Mutating a minibinder against immunity protein Imm1

The target is immunity protein Imm1 from Actinomycetes: MASLMAWYKRGEEPTPITSAADLDALLERMAADFAAQGGPVPPMVELARPDPWAEGWVAVRLGIAQDRGFIAHADATGSYITTNGGDPDGEPVLYDHQAHAREWPSDSELPLADVIRAAHDLVATDGKRSTIVNWRTWGL

The starting minibinder is: QEMSRSDQDYLLDLYRELRENPDKIKPSSLQQASLNLAEYRPYIRSDRIIEALKEFSRDLSADKKEVAEVLIEAMEEIMEEFGLDIDEDQ

A model of the two together, with the target as the first chain:
Amino acid sequence: MASLMAWYKRGEEPTPITSAADLDALLERMAADFAAQGGPVPPMVELARPDPWAEGWVAVRLGIAQDRGFIAHADATGSYITTNGGDPDGEPVLYDHQAHAREWPSDSELPLADVIRAAHDLVATDGKRSTIVNWRTWGL
Amino acid sequence: QEMSRSDQDYLLDLYRELRENPDKIKPSSLQQASLNLAEYRPYIRSDRIIEALKEFSRDLSADKKEVAEVLIEAMEEIMEEFGLDIDEDQ
């Protein structure tokens, strides 16, 4: 089965994510890095197939803060983001994408436990959106 | 659709990196740039560019300078669609 790769920090070699253990290790590293930096902007990571232009492509953005997070997911059918059902036009939330504080919709954040479970579903299904959280279309 | 300021800043920074340091780019940085452009693929109008990116994805031995040049061309089409200023005086 095609594997997902994680692109976390700019200039860093991508890391294969083929199992729950791989994902757990990645999330643990992100949490440790965030704790060590002392800054206000939590980290995010991209998950994608090694070849983002091939058929069957998927692109995932996964943000992990202390008690919350979000997932954005794109494939040939469209672009989607997690939603808590709140106001999508509120104050955007910021996640650190490779040294850039990028904006995400105000309604995108879910309890961290739900985000982590949804991310595990995504890895287990080789890139599909989890059905345990709500998604809406968004983006470009 | 409009691109947020933070997305614009991210895309322009990536473009400058590819343009200014083409001979120093690591293969993994080219993969990362390609990944970051994939979300903008509806805004790449040239079939030639899309097909070249697909061909490079199948050929791991592709010349990194050629890959970088195609990525730069793709970024220029994306920036044009969003009206971003590519050639700032720097």
């Amino acid at each position: 089965m095609a594997s997902l790769m994680a692109w976390y920090k700019r200039g860093e070699e991508p890391t294969p994510i083929t199992s729950a253990a791989d994902l757990d290790a990645l999330l643990e590293r992100m949490a440790a890095d965030f704790a060590a930096q002392g800054g206000p902007v939590p980290p995010m990571v991209e998950l994608a197939r090694p070849d983002p232009w091939a058929e069957g492509w998927v692109a995932v953005r996964l943000g992990i803060a202390q008690d919350r997070g979000f997932i954005a997911h794109a494939d040939a059918t469209g672009s989607y983001i997690t939603t808590n059902g709140g106001d999508p036009d509120g104050e955007p939330v910021l996640y650190d994408h490779q040294a850039h504080a990028r904006e995400w919709p105000s309604d995108s954040e879910l309890p961290l436990a739900d985000v982590i479970r949804a991310a595990h579903d995504l890895v287990a299904t080789d890139g599909k959106r989890s059905t345990i959280v709500n998604w809406r279309t968004w983006g470009l | 659709q409009e691109m947020s300021r933070s997305d614009q800043d991210y895309l322009l920074d990536l473009y400058r990196e590819l343009r200014e340091n083409p001979d120093k780019i690591k293969p993994s940085s080219l993969q990362q740039a390609s990944l970051n452009l994939a979300e903008y693929r509806p805004y790449i109008r040239s079939d030639r560019i899309i097909e070249a990116l697909k061909e490079f994805s199948r050929d791991l031995s592709a010349d990194k300078k050629e890959v970088a040049e195609v990525l730069i061309e793709a970024m220029e089409e994306i920036m044009e669609e969003f009206g971003l200023d590519i050639d700032e005086d720097q």

All structures and mutation effects here are inferred from computed predictions, and none is measured.

What happens with S28T and L35Y, both in the binder's second helix? The design ranks worse than the start. T28 touches target E13 but lacks the serine's hydrogen bond to it. L35 lies against target W7, E46, A48 and P52, whereas the longer tyrosine leaves E46 and hydrogen bonds to the backbone of target R49 and P50. Those new bonds apparently do not make up for what is lost.

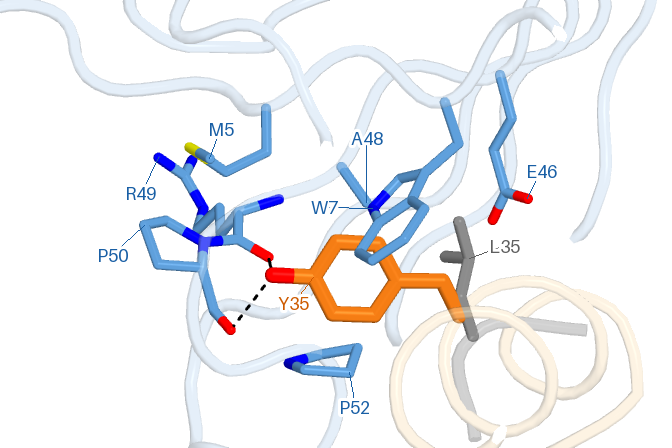
L35Y near target W7, E46, A48 and P50, with the old side chain gray, the new one orange and target residues blue. Each close-up shows one of several predicted models, with close polar atoms joined by dashes; the text counts only contacts that most of the models share.

How about Y10F in the first helix and Q32N in the second? This pair outperforms the start in silico and becomes the incumbent. F10 rests against target H97, H100 and R102 as the tyrosine did, suggesting the hydroxyl is dispensable. The shorter N32 keeps its contact with target W7 and its hydrogen bond to target Q98, and adds a bond to target E46. Binder N36 also bonds to E46, and binder Q31 to the backbone of target P50. This richer network may explain the gain, though neither mutation is tested alone.

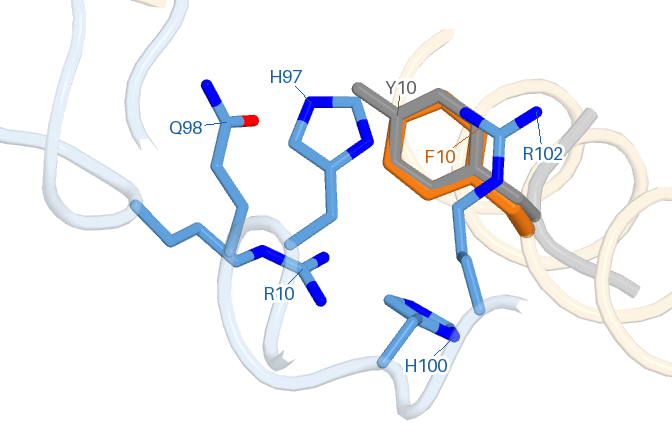
Y10F beside target H97, H100 and R102.

Can E17D, Q31R and E39Q improve on that? Together they rank far worse. D17 preserves the salt bridge to target R10, but Q39 gives up the one to target R61. R31 only grazes target W7, E13 and P14, losing the glutamine's backbone bond. Binder K26 and S28 also lose their polar links to target G11 and E13, so the damage may be spread across several sites.

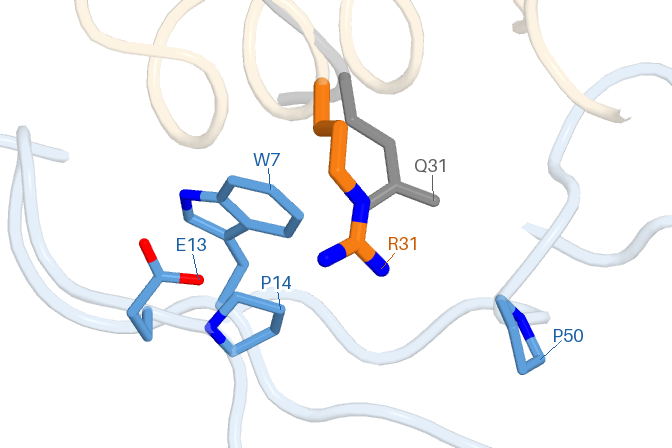
Q31R with target W7, E13, P14 and P50.

What do D13I and the third-helix mutation I50G do? The design underperforms badly in silico, and the model cannot place it reliably. Isoleucine cannot reproduce the salt bridge from D13 to target R10 or its hydrogen bond to target H100. Binder I50 hardly reaches target W53, but glycine there could weaken the binder's own helix and core.

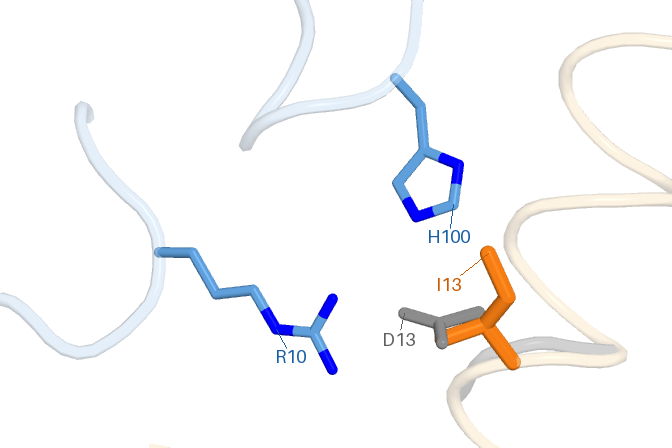
D13I near target R10 and H100, with the variant laid onto the earlier pose.

What if E39Q is paired with S4R, near the binder's N-terminus? The result ranks better, and both mutations pass into the new incumbent. S4 only brushes target E103, while the long arginine reaches target W138. Q39 again forfeits the salt bridge and sits loosely near target R61, R102 and L140. That bridge therefore looks optional, which shifts suspicion for the earlier triple mutant toward its other changes.

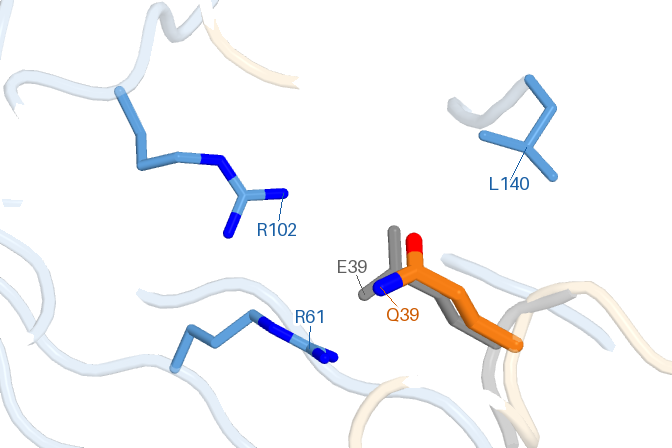
E39Q with target R61, R102 and L140.

Is there room for S34D and L53F? This design ranks far worse. In the incumbent, S34 hydrogen bonds to target W53 and binder L53 leans on the same tryptophan. The variant docks differently, with D34 at target S79, G139 and L140, and F53 against L140. Added charge and bulk around the tryptophan may disfavor the original arrangement.

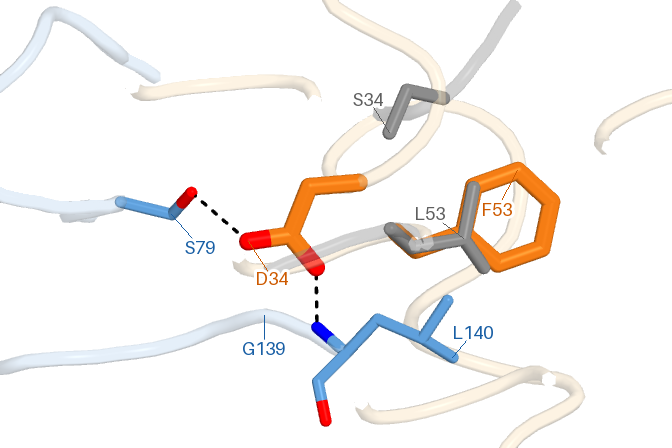
S34D and L53F near target S79, G139 and L140, with the old binder laid onto the new pose.

How do K26R, Q31E and L35F fare? They underperform by a wide margin in silico, leaving the binding geometry uncertain. The loop residue K26 normally bonds to the backbone of target G11 and pairs with target E13, while Q31 and L35 both touch target W7. Arginine keeps the charge, but a new acid and a bulky ring could disturb the fit around W7.

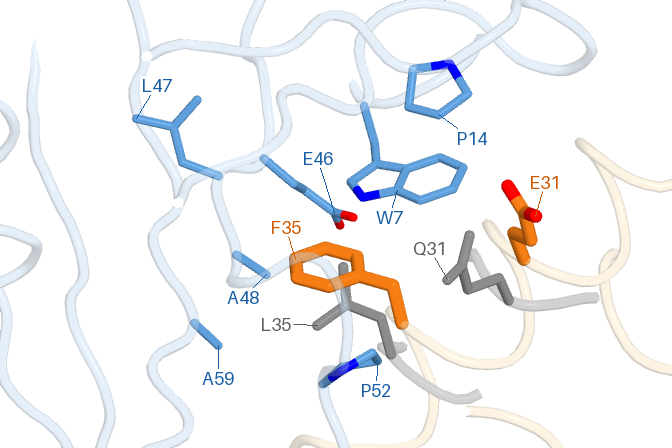
L35F and Q31E among target W7, E46, A48 and P52.

What comes of D13E with L53A? The pair ranks far below the incumbent. Binder E13 retains the links to target R10 and H100, and A53 still touches target W53. Elsewhere, N32 loses its bond to target E46, and binder S57 no longer presses against target D51. Alanine may leave the third helix poorly supported, but the contacts at the mutated sites do not explain so large a drop.

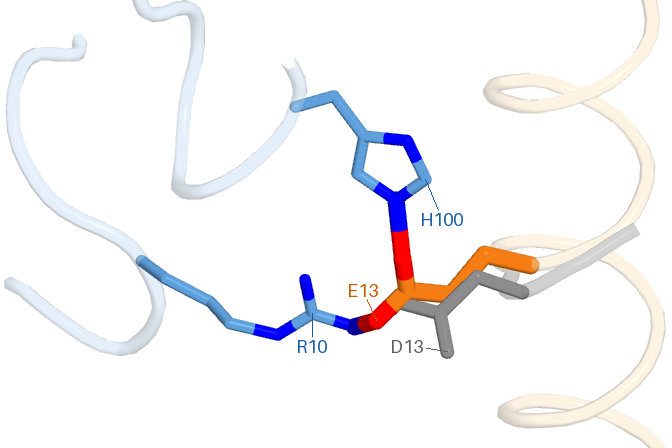
D13E beside target R10 and H100.

And N32P with S57H? The ranking is far worse, with no dependable placement of the binder. Proline cannot make N32's hydrogen bonds to target E46 and Q98, and it tends to distort helices. Histidine puts a ring where the small serine bonds to target D51. Either could be responsible.

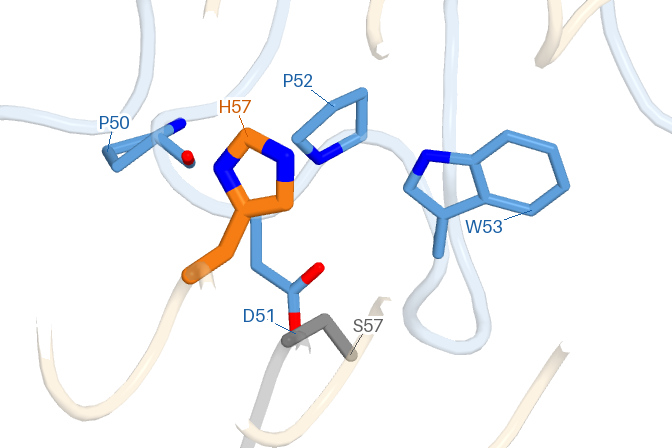
S57H near target P50, D51, P52 and W53.

What if F10Y restores the original tyrosine alongside Q31E? This design also ranks far worse, and its docking is unresolved. Tyrosine already fitted against target H97, H100 and R102 in the start, making Q31E the likelier cause. Glutamate has the shape of glutamine but normally cannot donate a hydrogen bond to a backbone carbonyl such as that of target P50.

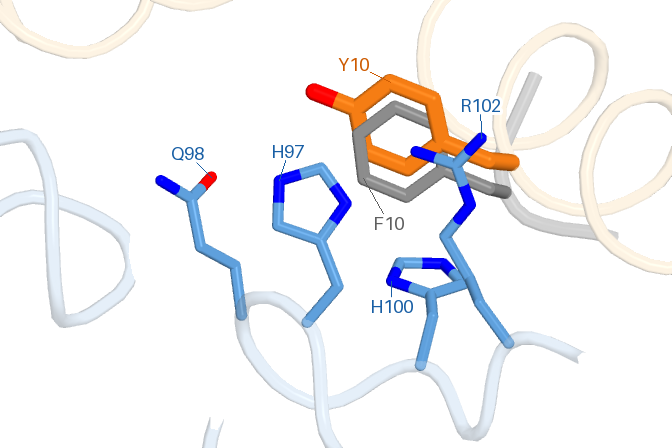
F10Y with target H97, Q98, H100 and R102.

Where do R4Q, E17D and S34N land? They heavily underperform the incumbent in silico. Q4 has no lasting hold on the target, where arginine reached W138. D17 keeps the bridge to target R10, and N34 still bonds to target W53. However, binder N32 and N36 both let go of target E46, hinting that the larger residue at 34 nudges the second helix.

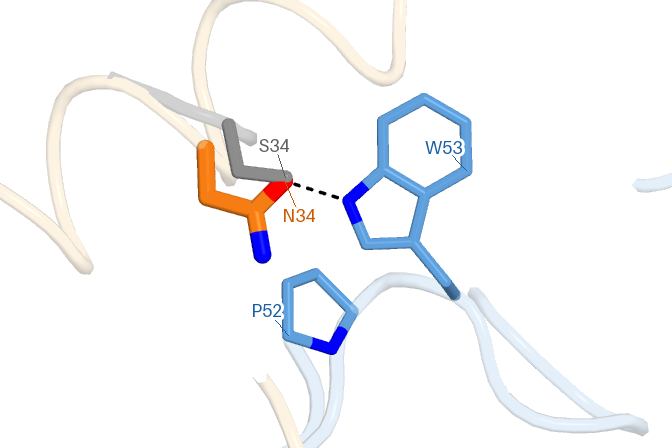
S34N next to target P52 and W53.

What is the effect of S6A, E17G and L53F? The design ranks much worse, and no trustworthy complex emerges. Alanine lacks the hydroxyl of S6, which bonds to the backbone of target E103. Glycine removes the salt bridge to target R10 and may loosen the first helix. With phenylalanine also replacing the leucine at target W53, the blame cannot be assigned.

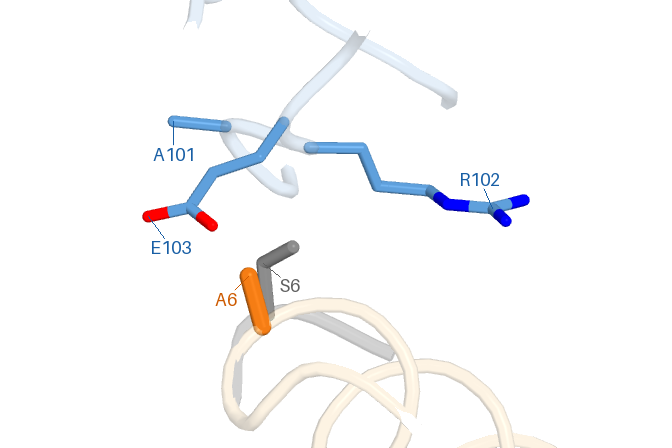
S6A near target A101, R102 and E103.

How does N32F do in combination with S34N? It ranks worse. F32 lies against target W7, H97 and Q98 but cannot form the hydrogen bonds to target E46 and Q98. N34 keeps its bond to target W53, while K26 loses its salt bridge to target E13. Aromatic contact seems a poor exchange for polar bonds here, although S34N may contribute.

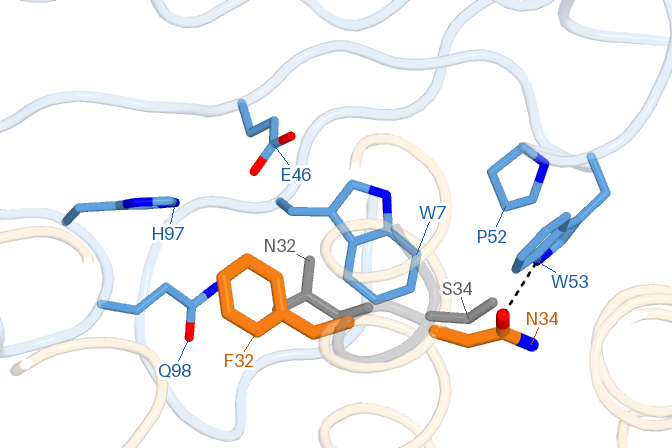
N32F and S34N with target W7, E46, W53, H97 and Q98.

What about E17R with the loop mutation I44L? In silico the pair underperforms severely, and the model settles on no clear arrangement. E17R puts a positive charge opposite target R10, where there was a salt bridge. I44L only reshapes a hydrophobic side chain touching target W53, so repulsion is the more obvious suspect.

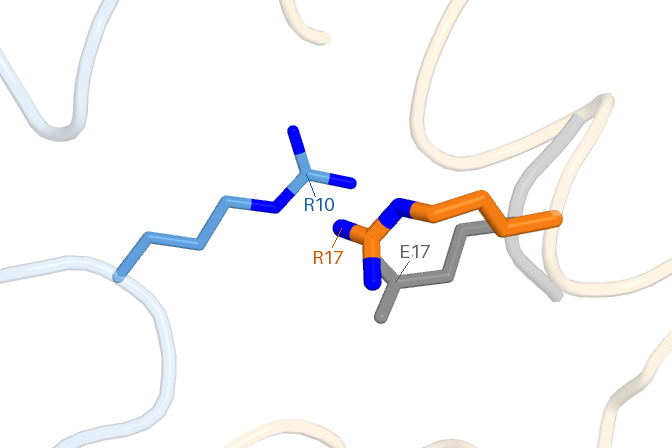
E17R near target R10, with the variant laid onto the earlier pose.

Does the binder accept S34I and I44E? This variant ranks far worse, again without a reliable docking. Both positions meet target W53. Isoleucine removes the serine's hydrogen bond, and glutamate replaces a greasy contact with a charge, so each plausibly mismatches its part of the tryptophan.

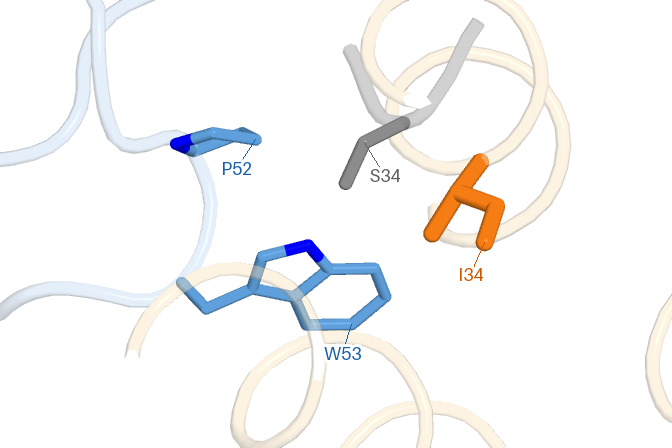
S34I near target P52 and W53, with the variant laid onto the earlier pose.

What follows from D7T, E17D and L37V? The trio outperforms the incumbent in silico and takes its place. T7 exchanges a salt bridge with target R102 for a hydrogen bond and close contact. D17 still pairs with target R10, and V37 touches target W53, whereas the leucine had no consistent partner. R4 moves from target W138 to E103, S6 gains another bond to E103, and Q39 settles against target R61. The fit looks closer along both helices, but no mutation can claim the credit alone. E17D, present in two earlier losers, is evidently tolerable.

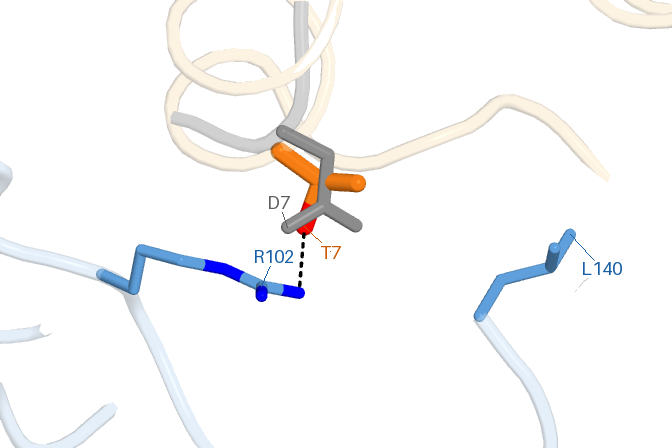
D7T with target R102 and L140.

Do D13S and Y43F make a difference? The design ranks about level with the incumbent, which stays. S13 loses the salt bridge to target R10 but keeps the hydrogen bond to target H100, and F43 touches target L140 as the tyrosine does. Neither the charge nor the tyrosine hydroxyl seems essential, perhaps because D17 still engages R10.

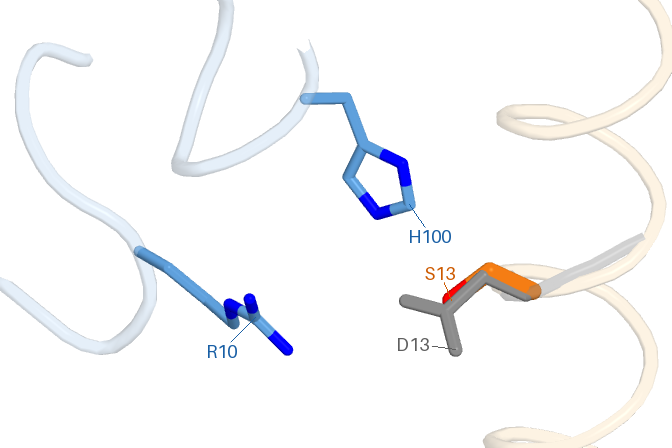
D13S beside target R10 and H100.

How do K26N and L35F compare? They underperform in silico. The short, neutral N26 loses the lysine's links to target G11 and E13. F35 keeps target E46 and A48 but trades W7 for A59. Every design with a ring at 35 has ranked lower, suggesting leucine fits better, though each carries other mutations.

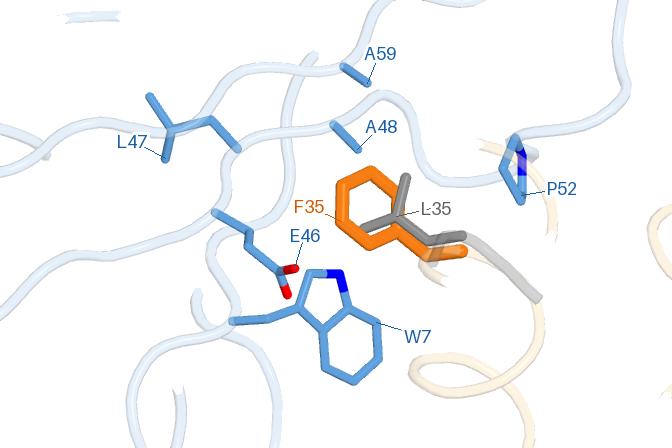
L35F among target W7, E46, A48 and A59.

What happens with T7D and Q31M? The design ranks far worse, and its position on the target is uncertain. T7D restores an aspartate that earlier incumbents accommodated at target R102, so suspicion falls mainly on Q31M. Methionine might still cover target W7, but it cannot supply the amide's bond to the backbone of target P50.

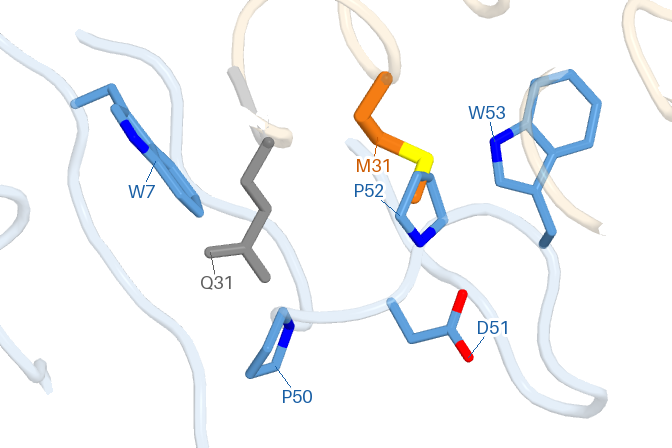
Q31M near target W7, P50 and P52, with the variant laid onto the earlier pose.

The best design overall carries S4R, D7T, Y10F, E17D, Q32N, L37V and E39Q. It ranks far better than the start, and its interface is predicted with confidence.

Its sequence is: QEMRRSTQDFLLDLYRDLRENPDKIKPSSLQNASLNVAQYRPYIRSDRIIEALKEFSRDLSADKKEVAEVLIEAMEEIMEEFGLDIDEDQ

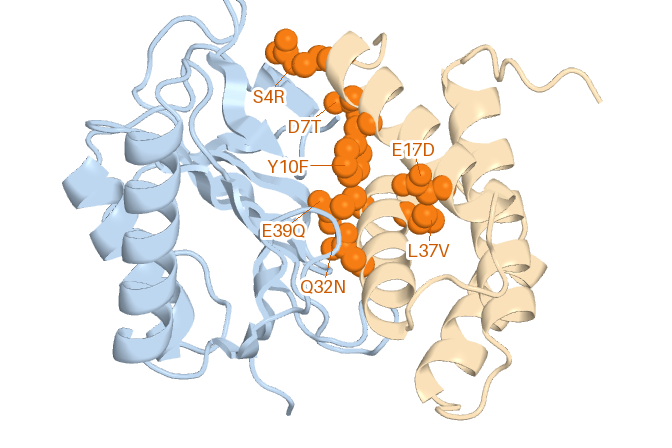
The final complex, with the target pale blue, the binder pale orange and side chains that differ from the start as orange spheres.

The predictions favor a binder whose second helix brings compact, mostly neutral side chains to the target. That means glutamine at 31 for the backbone of target P50, asparagines at 32 and 36 for target E46, and leucine at 35 against target W7, E46 and A48. Target W53 is surrounded by binder S34, V37, A38, R41, L53 and S57, with a small hydrogen-bonding residue preferred at 34.

On the first helix, the favored pattern is serine at 6 for target E103, threonine at 7 for target R102, phenylalanine at 10 against target H97 and H100, and an acid at 17 for target R10. Position 13 accepts aspartate or serine facing target H100. Arginine at 4 and lysine at 26 reach the target's E103 and E13 respectively, and aromatic rings at 43 and 82 meet target L140. Salt bridges from 7 and 39 appear unnecessary.

Since mutations always came in groups, the warnings are inferences too. The predictions argue against replacing Q31, S34 or L53, placing rings at 32 or 35, adding acids beside target W53 or positive charge opposite target R10, and putting glycine or proline into the helices.